Side chains at the interface of a minibinder and a Bacteroidota ATP-binding protein

A phenylalanine marks the binding site on the target, an ATP-binding protein from Bacteroidota, possibly shown here as a single domain. Its ring lies among side chains from the second and third helices of a 75-residue minibinder.

Target sequence: MPGIYQTIKKMQNEGALLVYTGEVNPDVVSRLLQLAEDKLDAGGCPSGVRKRVFHILVECLQNLYHHATPLKIPGMDGTLSESVVQLRSDDTAFYVETGNYLSAANKEKLELYLGRINSLDKDQIREYYKKTMSENGFTAKGGAGLGFIDIARKSEEILVYNFIPLGDDVYFFEFSAKIKL

Starting binder: DVEEEFKKLKGSNRSNFKYILESFEEYLEDLRDVFGDEEEFRRRALESLMKAFFELFGIDVSDELVDYILKLLER

Modelled complex:
Amino acid sequence: MPGIYQTIKKMQNEGALLVYTGEVNPDVVSRLLQLAEDKLDAGGCPSGVRKRVFHILVECLQNLYHHATPLKIPGMDGTLSESVVQLRSDDTAFYVETGNYLSAANKEKLELYLGRINSLDKDQIREYYKKTMSENGFTAKGGAGLGFIDIARKSEEILVYNFIPLGDDVYFFEFSAKIKL
Amino acid sequence: DVEEEFKKLKGSNRSNFKYILESFEEYLEDLRDVFGDEEEFRRRALESLMKAFFELFGIDVSDELVDYILKLLER
């Protein structure tokens, strides 16, 4: 599909330490985390930055595992269930980046949620996390998930995202979390 | 026996267990900051997060095992 293909092309440019495309399952999660650990160790990443990168990567994998719903596109056999995961770096930061397919309805919900998260300062993010966790019965799987709030807390940067329309009420969601050195 | 279940889990999932424990050490610190003196809410949040992370690695855990692990981590 054009969305995932363009995302893979873009993600494979500069600074990629790890790139994965496919479905996310427990075996994949284990392998990606081991590879990320090896890459961060080889690059001499400071311990505090390594912990933040690793935590954010785990939250991203959690989101993909629980929320990347298989979608059908009219005129295409099968379903769209593949995801993209990338870890990359430059002189200033690490970036944990993902891509997955969304319905138009879920795109609308997620866009409002991410916009809300990006509008909050550090203290407001903490209170929002507490409120969301308490109101959702302390479940990590509720709706849009607690993962993006936690990513924002650990990143301390604005979350970067894009929704690429693919037609037939389907979008490709691109996400990037920045972790400054 | 919850202790035997824990030993089997740790032995058969050594590297994944490392990642799970490292993540929970961060959450223990964070949730103390977020919830402070609200211990019941903090405990419930940790239980939910632990189950979710074990699920991410394809590991089913009993409520008793979750309680046992949380008790060990809170020491």
């Amino acid at each position: 599909m054009p969305g995932i293909y363009q995302t893979i092309k873009k993600m494979q440019n500069e600074g990629a330490l790890l790139v994965y495309t496919g479905e996310v399952n427990p075996d994949v999660v284990s392998r990606l985390l081991q590879l990320a650990e090896d890459k961060l160790d080889a690059g001499g990443c400071p311990s505090g930055v390594r912990k933040r990168v690793f935590h954010i990567l785990v939250e991203c994998l959690q989101n993909l595992y629980h929320h990347a719903t298989p979608l059908k596109i009219p005129g295409m056999d099968g379903t769209l269930s593949e995801s993209v995961v990338q870890l990359r770096s430059d002189d200033t930061a690490f970036y944990v980046e993902t891509g997955n397919y969304l319905s138009a309805a879920n795109k609308e919900k997620l866009e409002l949620y991410l916009g809300r998260i990006n509008s909050l300062d550090k203290d407001q993010i903490r209170e929002y996390y507490k409120k969301t966790m308490s109101e959702n019965g302390f479940t990590a799987k509720g709706g849009a998930g607690l993962g993006f709030i936690d990513i924002a807390r650990k990143s301390e940067e604005i979350l970067v995202y894009n929704f690429i329309p693919l037609g037939d009420d389907v979008y490709f969601f691109e996400f990037s979390a920045k972790i400054k050195l | 026996d919850v202790e035997e279940e824990f030993k089997k889990l740790k032995g058969s999932n050594r590297s994944n267990f490392k990642y799970i424990l490292e993540s929970f050490e961060e959450y223990l610190e964070d949730l103390r900051d977020v919830f402070g003196d609200e211990e019941e809410f903090r405990r419930r949040a940790l239980e939910s997060l632990m189950k979710a992370f074990f699920e991410l690695f394809g590991i089913d855990v009993s409520d008793e095992l979750v309680d046992y692990i949380l008790k060990l981590l809170e020491r």

All structures and binding changes described here are a computational model's predictions, not experimental observations. Each mutant is made from and compared with the template, meaning the best design so far.

What happens when binder Tyr19 goes to Arg and Leu56 to Ser?

Prediction: Modelled affinity falls sharply, and the mutant cannot be placed reliably on the target. Tyr19 had rested against target Leu33, Glu37 and Phe54, with hydrogen bonds to Gln34 and Glu37, while Leu56 lay against target Val29, Gln62 and Tyr65. Losing nonpolar packing on both helices is a likely cause, though neither substitution can be blamed alone.

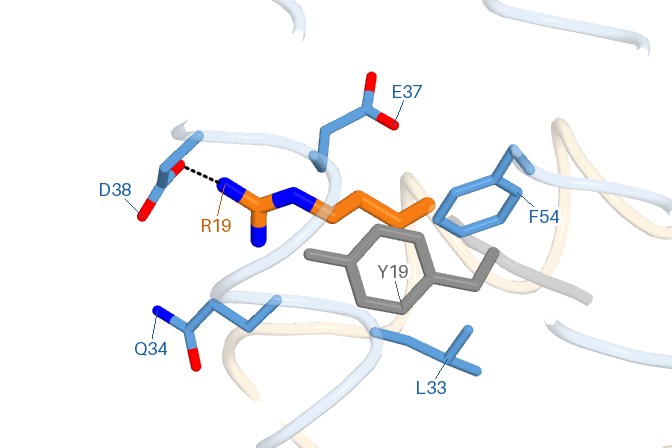
Binder Tyr19 to Arg, with the old side chain gray, the new one orange, and target residues including Leu33, Glu37 and Phe54 blue. Here and below, any dashes link polar atoms that lie close in one sampled model; the discussion ignores those that don't recur across predictions.

How does the binder respond to Asp33 to Glu with Arg44 to Glu?

Prediction: The modelled interaction is essentially unchanged, and the template stays. Glu33 keeps the salt bridge to target Arg126 and adds one to Lys130, but binder Glu38 loses its own bridge to that lysine. Glu44 only grazes target Phe138, where arginine had packed. Gains and losses may cancel.

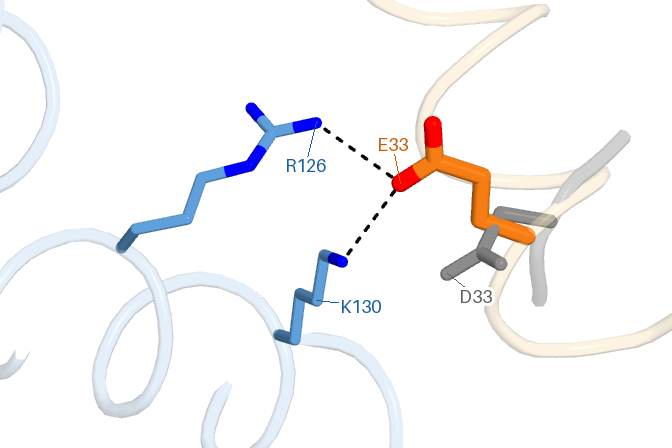
Binder Asp33 to Glu near target Arg126 and Lys130, with the old binder laid onto the new pose.

What follows from Phe35 to Tyr and Glu55 to Gln in the binder?

Prediction: Computed affinity holds about level, and neither substitution is kept. Tyr35 retains contact with target Met133 but gives up Lys130 and Phe138. Neutral Gln55 still rests on target His66 without the salt bridge to Lys141, which suggests that this charge pair is dispensable.

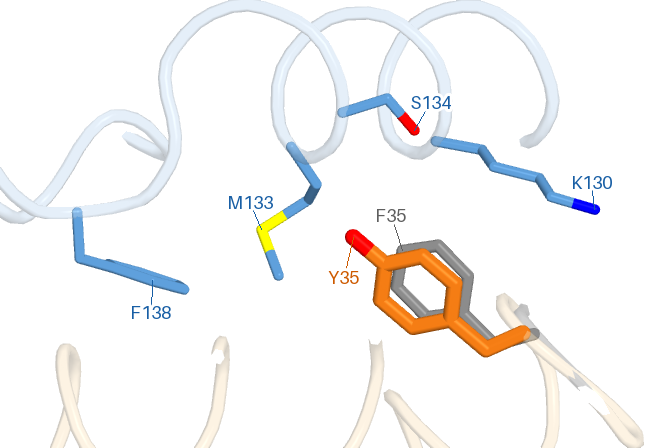
Binder Phe35 to Tyr beside target Lys130, Met133, Ser134 and Phe138.

How do binder Glu26 to Ile and Val34 to Leu affect the interface?

Prediction: The modelled interaction gets stronger, and this mutant becomes the template. Ile26 stays against target His55 while surrendering a salt bridge to Lys154. Val34 had touched target Tyr129 and Lys130; the longer leucine lies against Arg126 and Tyr129 and makes a backbone hydrogen bond with Lys130. Binder Leu31 and Phe41 also reach target Met133, so added packing plausibly outweighs the lost charge pairing.

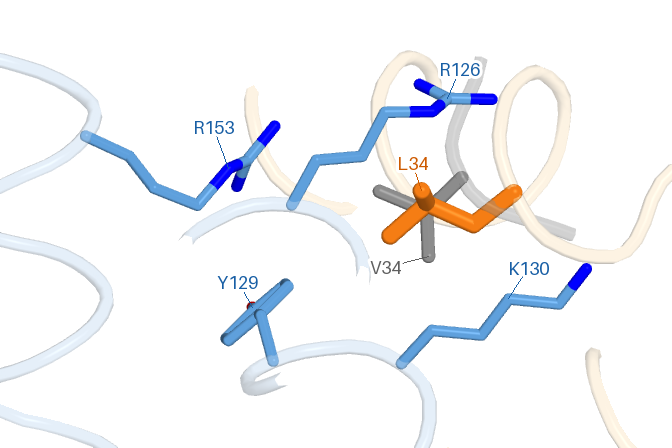
Binder Val34 to Leu among target Arg126, Tyr129, Lys130 and Arg153.

What comes of changing binder Glu22 to Asp and Leu56 to His?

Prediction: The mutant comes out far behind in the prediction, with no dependable bound arrangement. In the template, Glu22 pairs with target Arg50, and Leu56 sits against target Val29, Gln62 and Tyr65. A shorter acid might not reach the arginine, and a polar ring may suit the leucine's site poorly, but these effects cannot be separated.

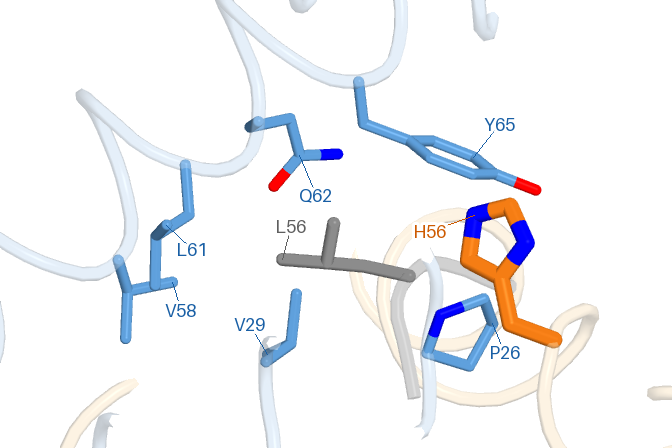
Binder Leu56 to His near target Val29, Leu61, Gln62 and Tyr65, with the mutant laid onto the template's pose.

Where do binder Ser23 to Thr and Leu49 to Val leave the design?

Prediction: Computed affinity falls. Residue 23 only brushes the target near Val58 in either form, and residue 49 has no lasting contact before or after, so direct contacts explain little. Binder Leu31 and Phe35 both lose target Met133, hinting at an indirect shift in packing.

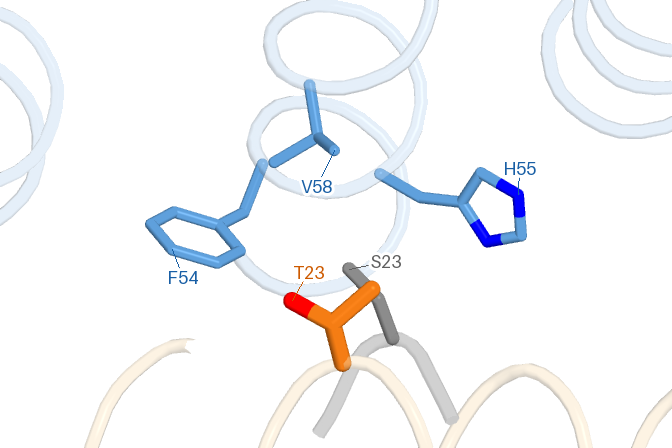
Binder Ser23 to Thr near target Phe54, His55 and Val58.

What is the effect of binder Leu49 to Ile together with Ala52 to Arg?

Prediction: This pair comes out ahead in the prediction and is carried forward. Ile49 meets target Phe138, whereas leucine had no steady partner. Ala52 scarcely reached target Gln62, but the long arginine side chain lies along both Gln62 and His66. Binder Glu55 also settles against that histidine. Either substitution could help by extending the third helix's contact surface.

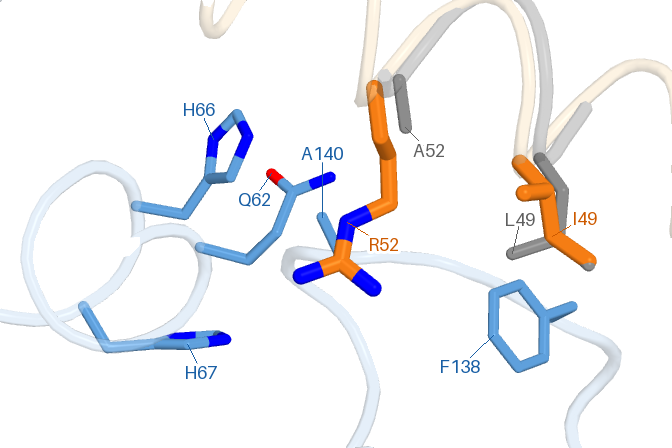
Binder Ala52 to Arg and Leu49 to Ile, with target Gln62, His66 and Phe138.

How does a mutant with binder Lys10 to Ile, Ala45 to Ile and Phe57 to Leu fare?

Prediction: Modelled affinity rises, and all three substitutions enter the template. Ala45 was at the edge of contact with target Met133 and Phe138; isoleucine packs against both and against Gly137, plausibly filling a nonpolar gap. Leu57 rests on target Ser30 instead of Val29 and Leu33. Residue 10, in the first helix, makes no consistent target contact. The individual contributions are unresolved.

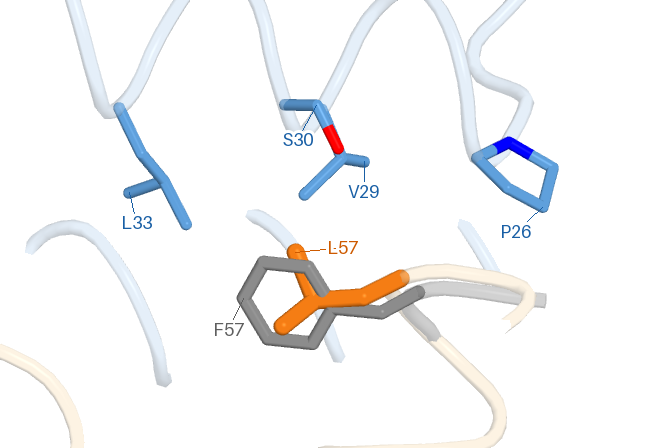
Binder Phe57 to Leu beside target Pro26, Val29, Ser30 and Leu33.

What happens with Tyr19 to Leu and Ser23 to Phe in the binder's second helix?

Prediction: The mutant comes out ahead in the prediction and takes over as template. Tyr19 had been lying against target Glu37, Arg50 and Phe54, with a hydrogen bond to Asp41. Leucine instead contacts target Ser30, Leu33 and Gln34, and binder Ser15 gains a backbone hydrogen bond with Gln34. Phe23 merely skims target Phe54, as serine skimmed His55, so the gain may reflect a reseating of the helix.

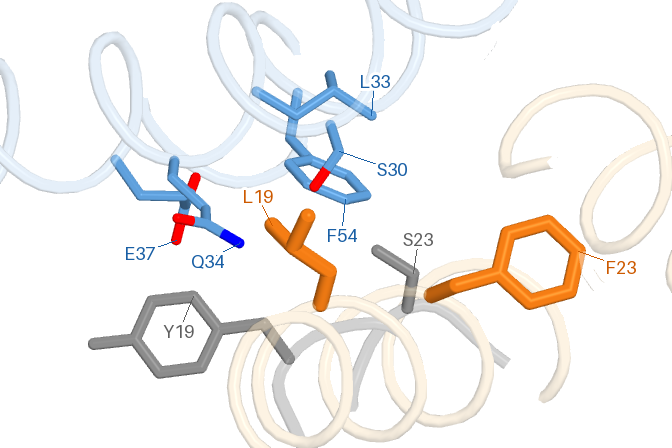
Binder Tyr19 to Leu and Ser23 to Phe near target Ser30, Leu33, Gln34 and Phe54, with the old binder laid onto the new pose.

What do binder Glu22 to Met, Phe41 to His and Leu56 to Phe do together?

Prediction: The modelled interaction gets much weaker. Met22 keeps contact with target Glu37 and Phe54 but cannot form the salt bridge to Arg50. His41 gains a hydrogen bond to target Ser134 and loses the packing against Phe138. Phe56 touches the same residues as leucine, so any cost of its bulk is not evident from the contacts. The lost bridge and aromatic contact are both plausible causes.

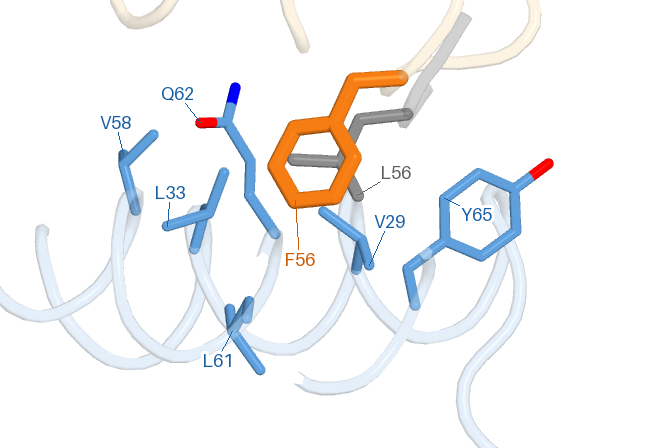
Binder Leu56 to Phe among target Val29, Leu61, Gln62 and Tyr65.

How does binder Leu19 to Tyr, combined with Leu34 to Asp, compare with the template?

Prediction: It comes out behind in the prediction. Tyr19 contacts target Gln34, Glu37 and Phe54, leaving Ser30 and Leu33. Asp34 forms salt bridges with target Arg126 and Arg153 but no longer covers Tyr129 or Lys130. This position may value nonpolar bulk above charge pairing, although the tyrosine could share the blame.

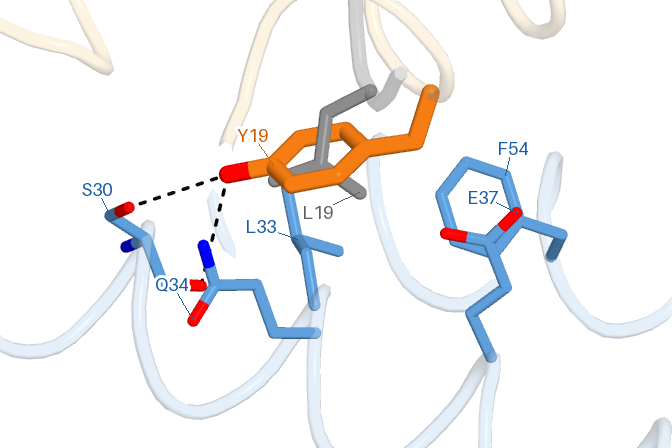
Binder Leu19 to Tyr with target Ser30, Leu33, Gln34, Glu37 and Phe54.

What results from binder Glu22 to Gln, Ile26 to Ala and Asp33 to Glu?

Prediction: Computed affinity falls. Gln22 loses the salt bridge to target Arg50. Ile26 had spanned target Lys51, Phe54 and His55, whereas alanine hardly reaches Lys51. Glu33 loses aspartate's salt bridge and backbone hydrogen bond with target Arg126. Because Glu33 appeared earlier in a neutral mutant, the other two substitutions seem likelier causes.

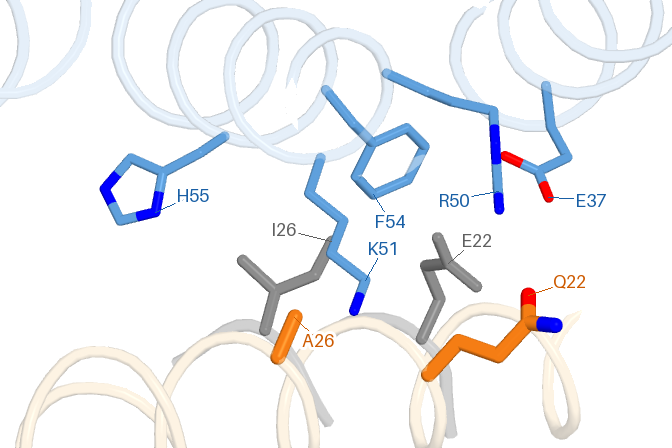
Binder Glu22 to Gln and Ile26 to Ala near target Glu37, Arg50, Lys51, Phe54 and His55.

What if binder Ser15 goes to Asp and Ser48 to Gly?

Prediction: The mutant roughly ties with the template in the prediction and is set aside. Asp15 preserves the backbone hydrogen bond with target Gln34, a bond that need not depend on the side chain. Ser48 was only lightly touching target Gly137 and Phe138, so glycine probably removes little.

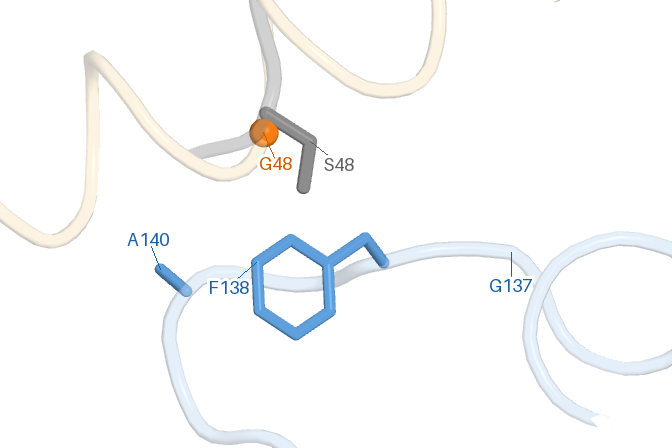
Binder Ser48 to Gly beside target Gly137, Phe138 and Ala140.

How does the binder take Tyr27 to Asp, Asp30 to Thr and Gly58 to Ala?

Prediction: Modelled affinity falls steeply. Tyr27 had leaned on target His55 and hydrogen-bonded to Glu59; aspartate bonds to His55 but brings negative charge near target Asp150. Thr30 escapes that same acid, yet replaces salt bridges to target Arg153 and Lys154 with hydrogen bonds. Ala58, in a loop, makes firmer contact with target Pro26. Poorer charge matching is a reasonable explanation.

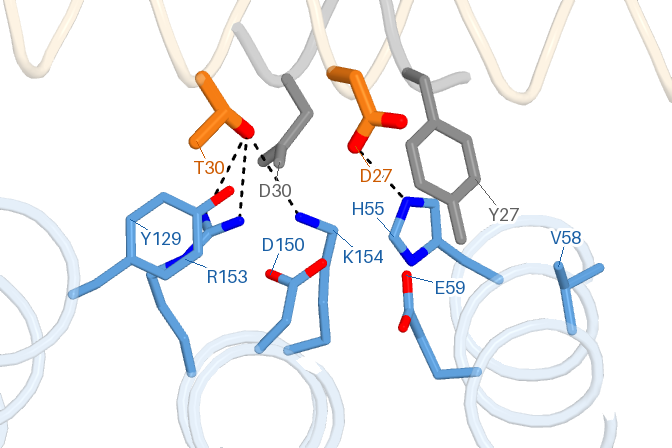
Binder Asp30 to Thr and Tyr27 to Asp, with target His55, Glu59, Asp150, Arg153 and Lys154.

What does binder Tyr27 to Met do alongside Ser48 to Gly?

Prediction: Computed affinity stays about where it was, so the template is retained. Met27 maintains packing against target His55 without the hydrogen bond to Glu59, and Gly48 again just brushes target Phe138. The tyrosine hydroxyl appears to matter little.

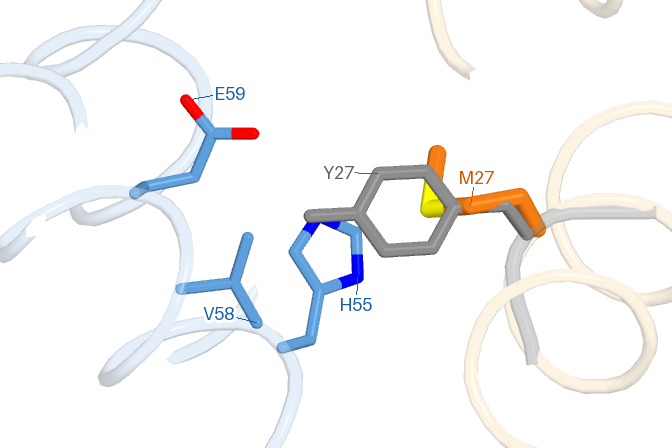
Binder Tyr27 to Met near target His55, Val58 and Glu59.

What happens when binder Lys18 to Arg accompanies Tyr27 to Met?

Prediction: The modelled interaction is about as strong as the template's, and the mutant is not adopted. Met27 again keeps target His55 and drops Glu59. Arg18 makes salt bridges to target Asp38 and Asp41 where lysine had no stable contact, but these may be too exposed to water to add much.

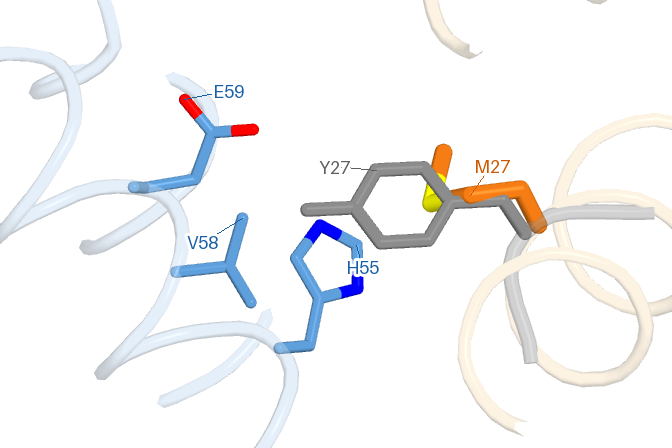
Binder Tyr27 to Met in the mutant carrying Arg18, with target His55, Val58 and Glu59.

The best design overall is the template formed by Tyr19 to Leu and Ser23 to Phe. It also carries Lys10 to Ile, Glu26 to Ile, Val34 to Leu, Ala45 to Ile, Leu49 to Ile, Ala52 to Arg and Phe57 to Leu. It comes out far ahead of the starting binder in the prediction, with a confidently modelled interface.

Final binder: DVEEEFKKLIGSNRSNFKLILEFFEIYLEDLRDLFGDEEEFRRRILESIMKRFFELLGIDVSDELVDYILKLLER

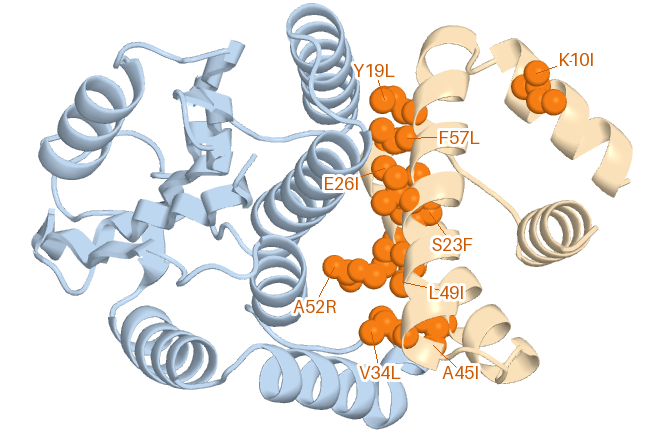
The final complex, with the target pale blue, the binder pale orange, and side chains that differ from the start as orange spheres.

Against this target, the predictions favor nonpolar side chains along both contacting helices, though substitutions came in groups and individual roles remain inferences. On the binder's second helix, they favor Leu19 against target Ser30, Leu33 and Gln34, Ile26 across target Lys51, Phe54 and His55, and Leu34 against target Tyr129 and its basic neighbours. Binder position 27 accepts tyrosine or methionine. On the third helix, they favor Phe41 and Ile45 around target Phe138, a long Arg52 by target Gln62 and His66, and Leu56 among target Val29, Leu61 and Tyr65.

The predictions also favor keeping binder acids opposite target bases: Glu22 with Arg50, Asp30 with Arg153 and Lys154, and Asp33 with Arg126. Extra salt bridges elsewhere bring no clear computed benefit. They weigh against aspartate at binder positions 27 and 34, against shrinking Ile26, and against replacing Leu56, since every mutant that alters this leucine falls far behind in predicted affinity.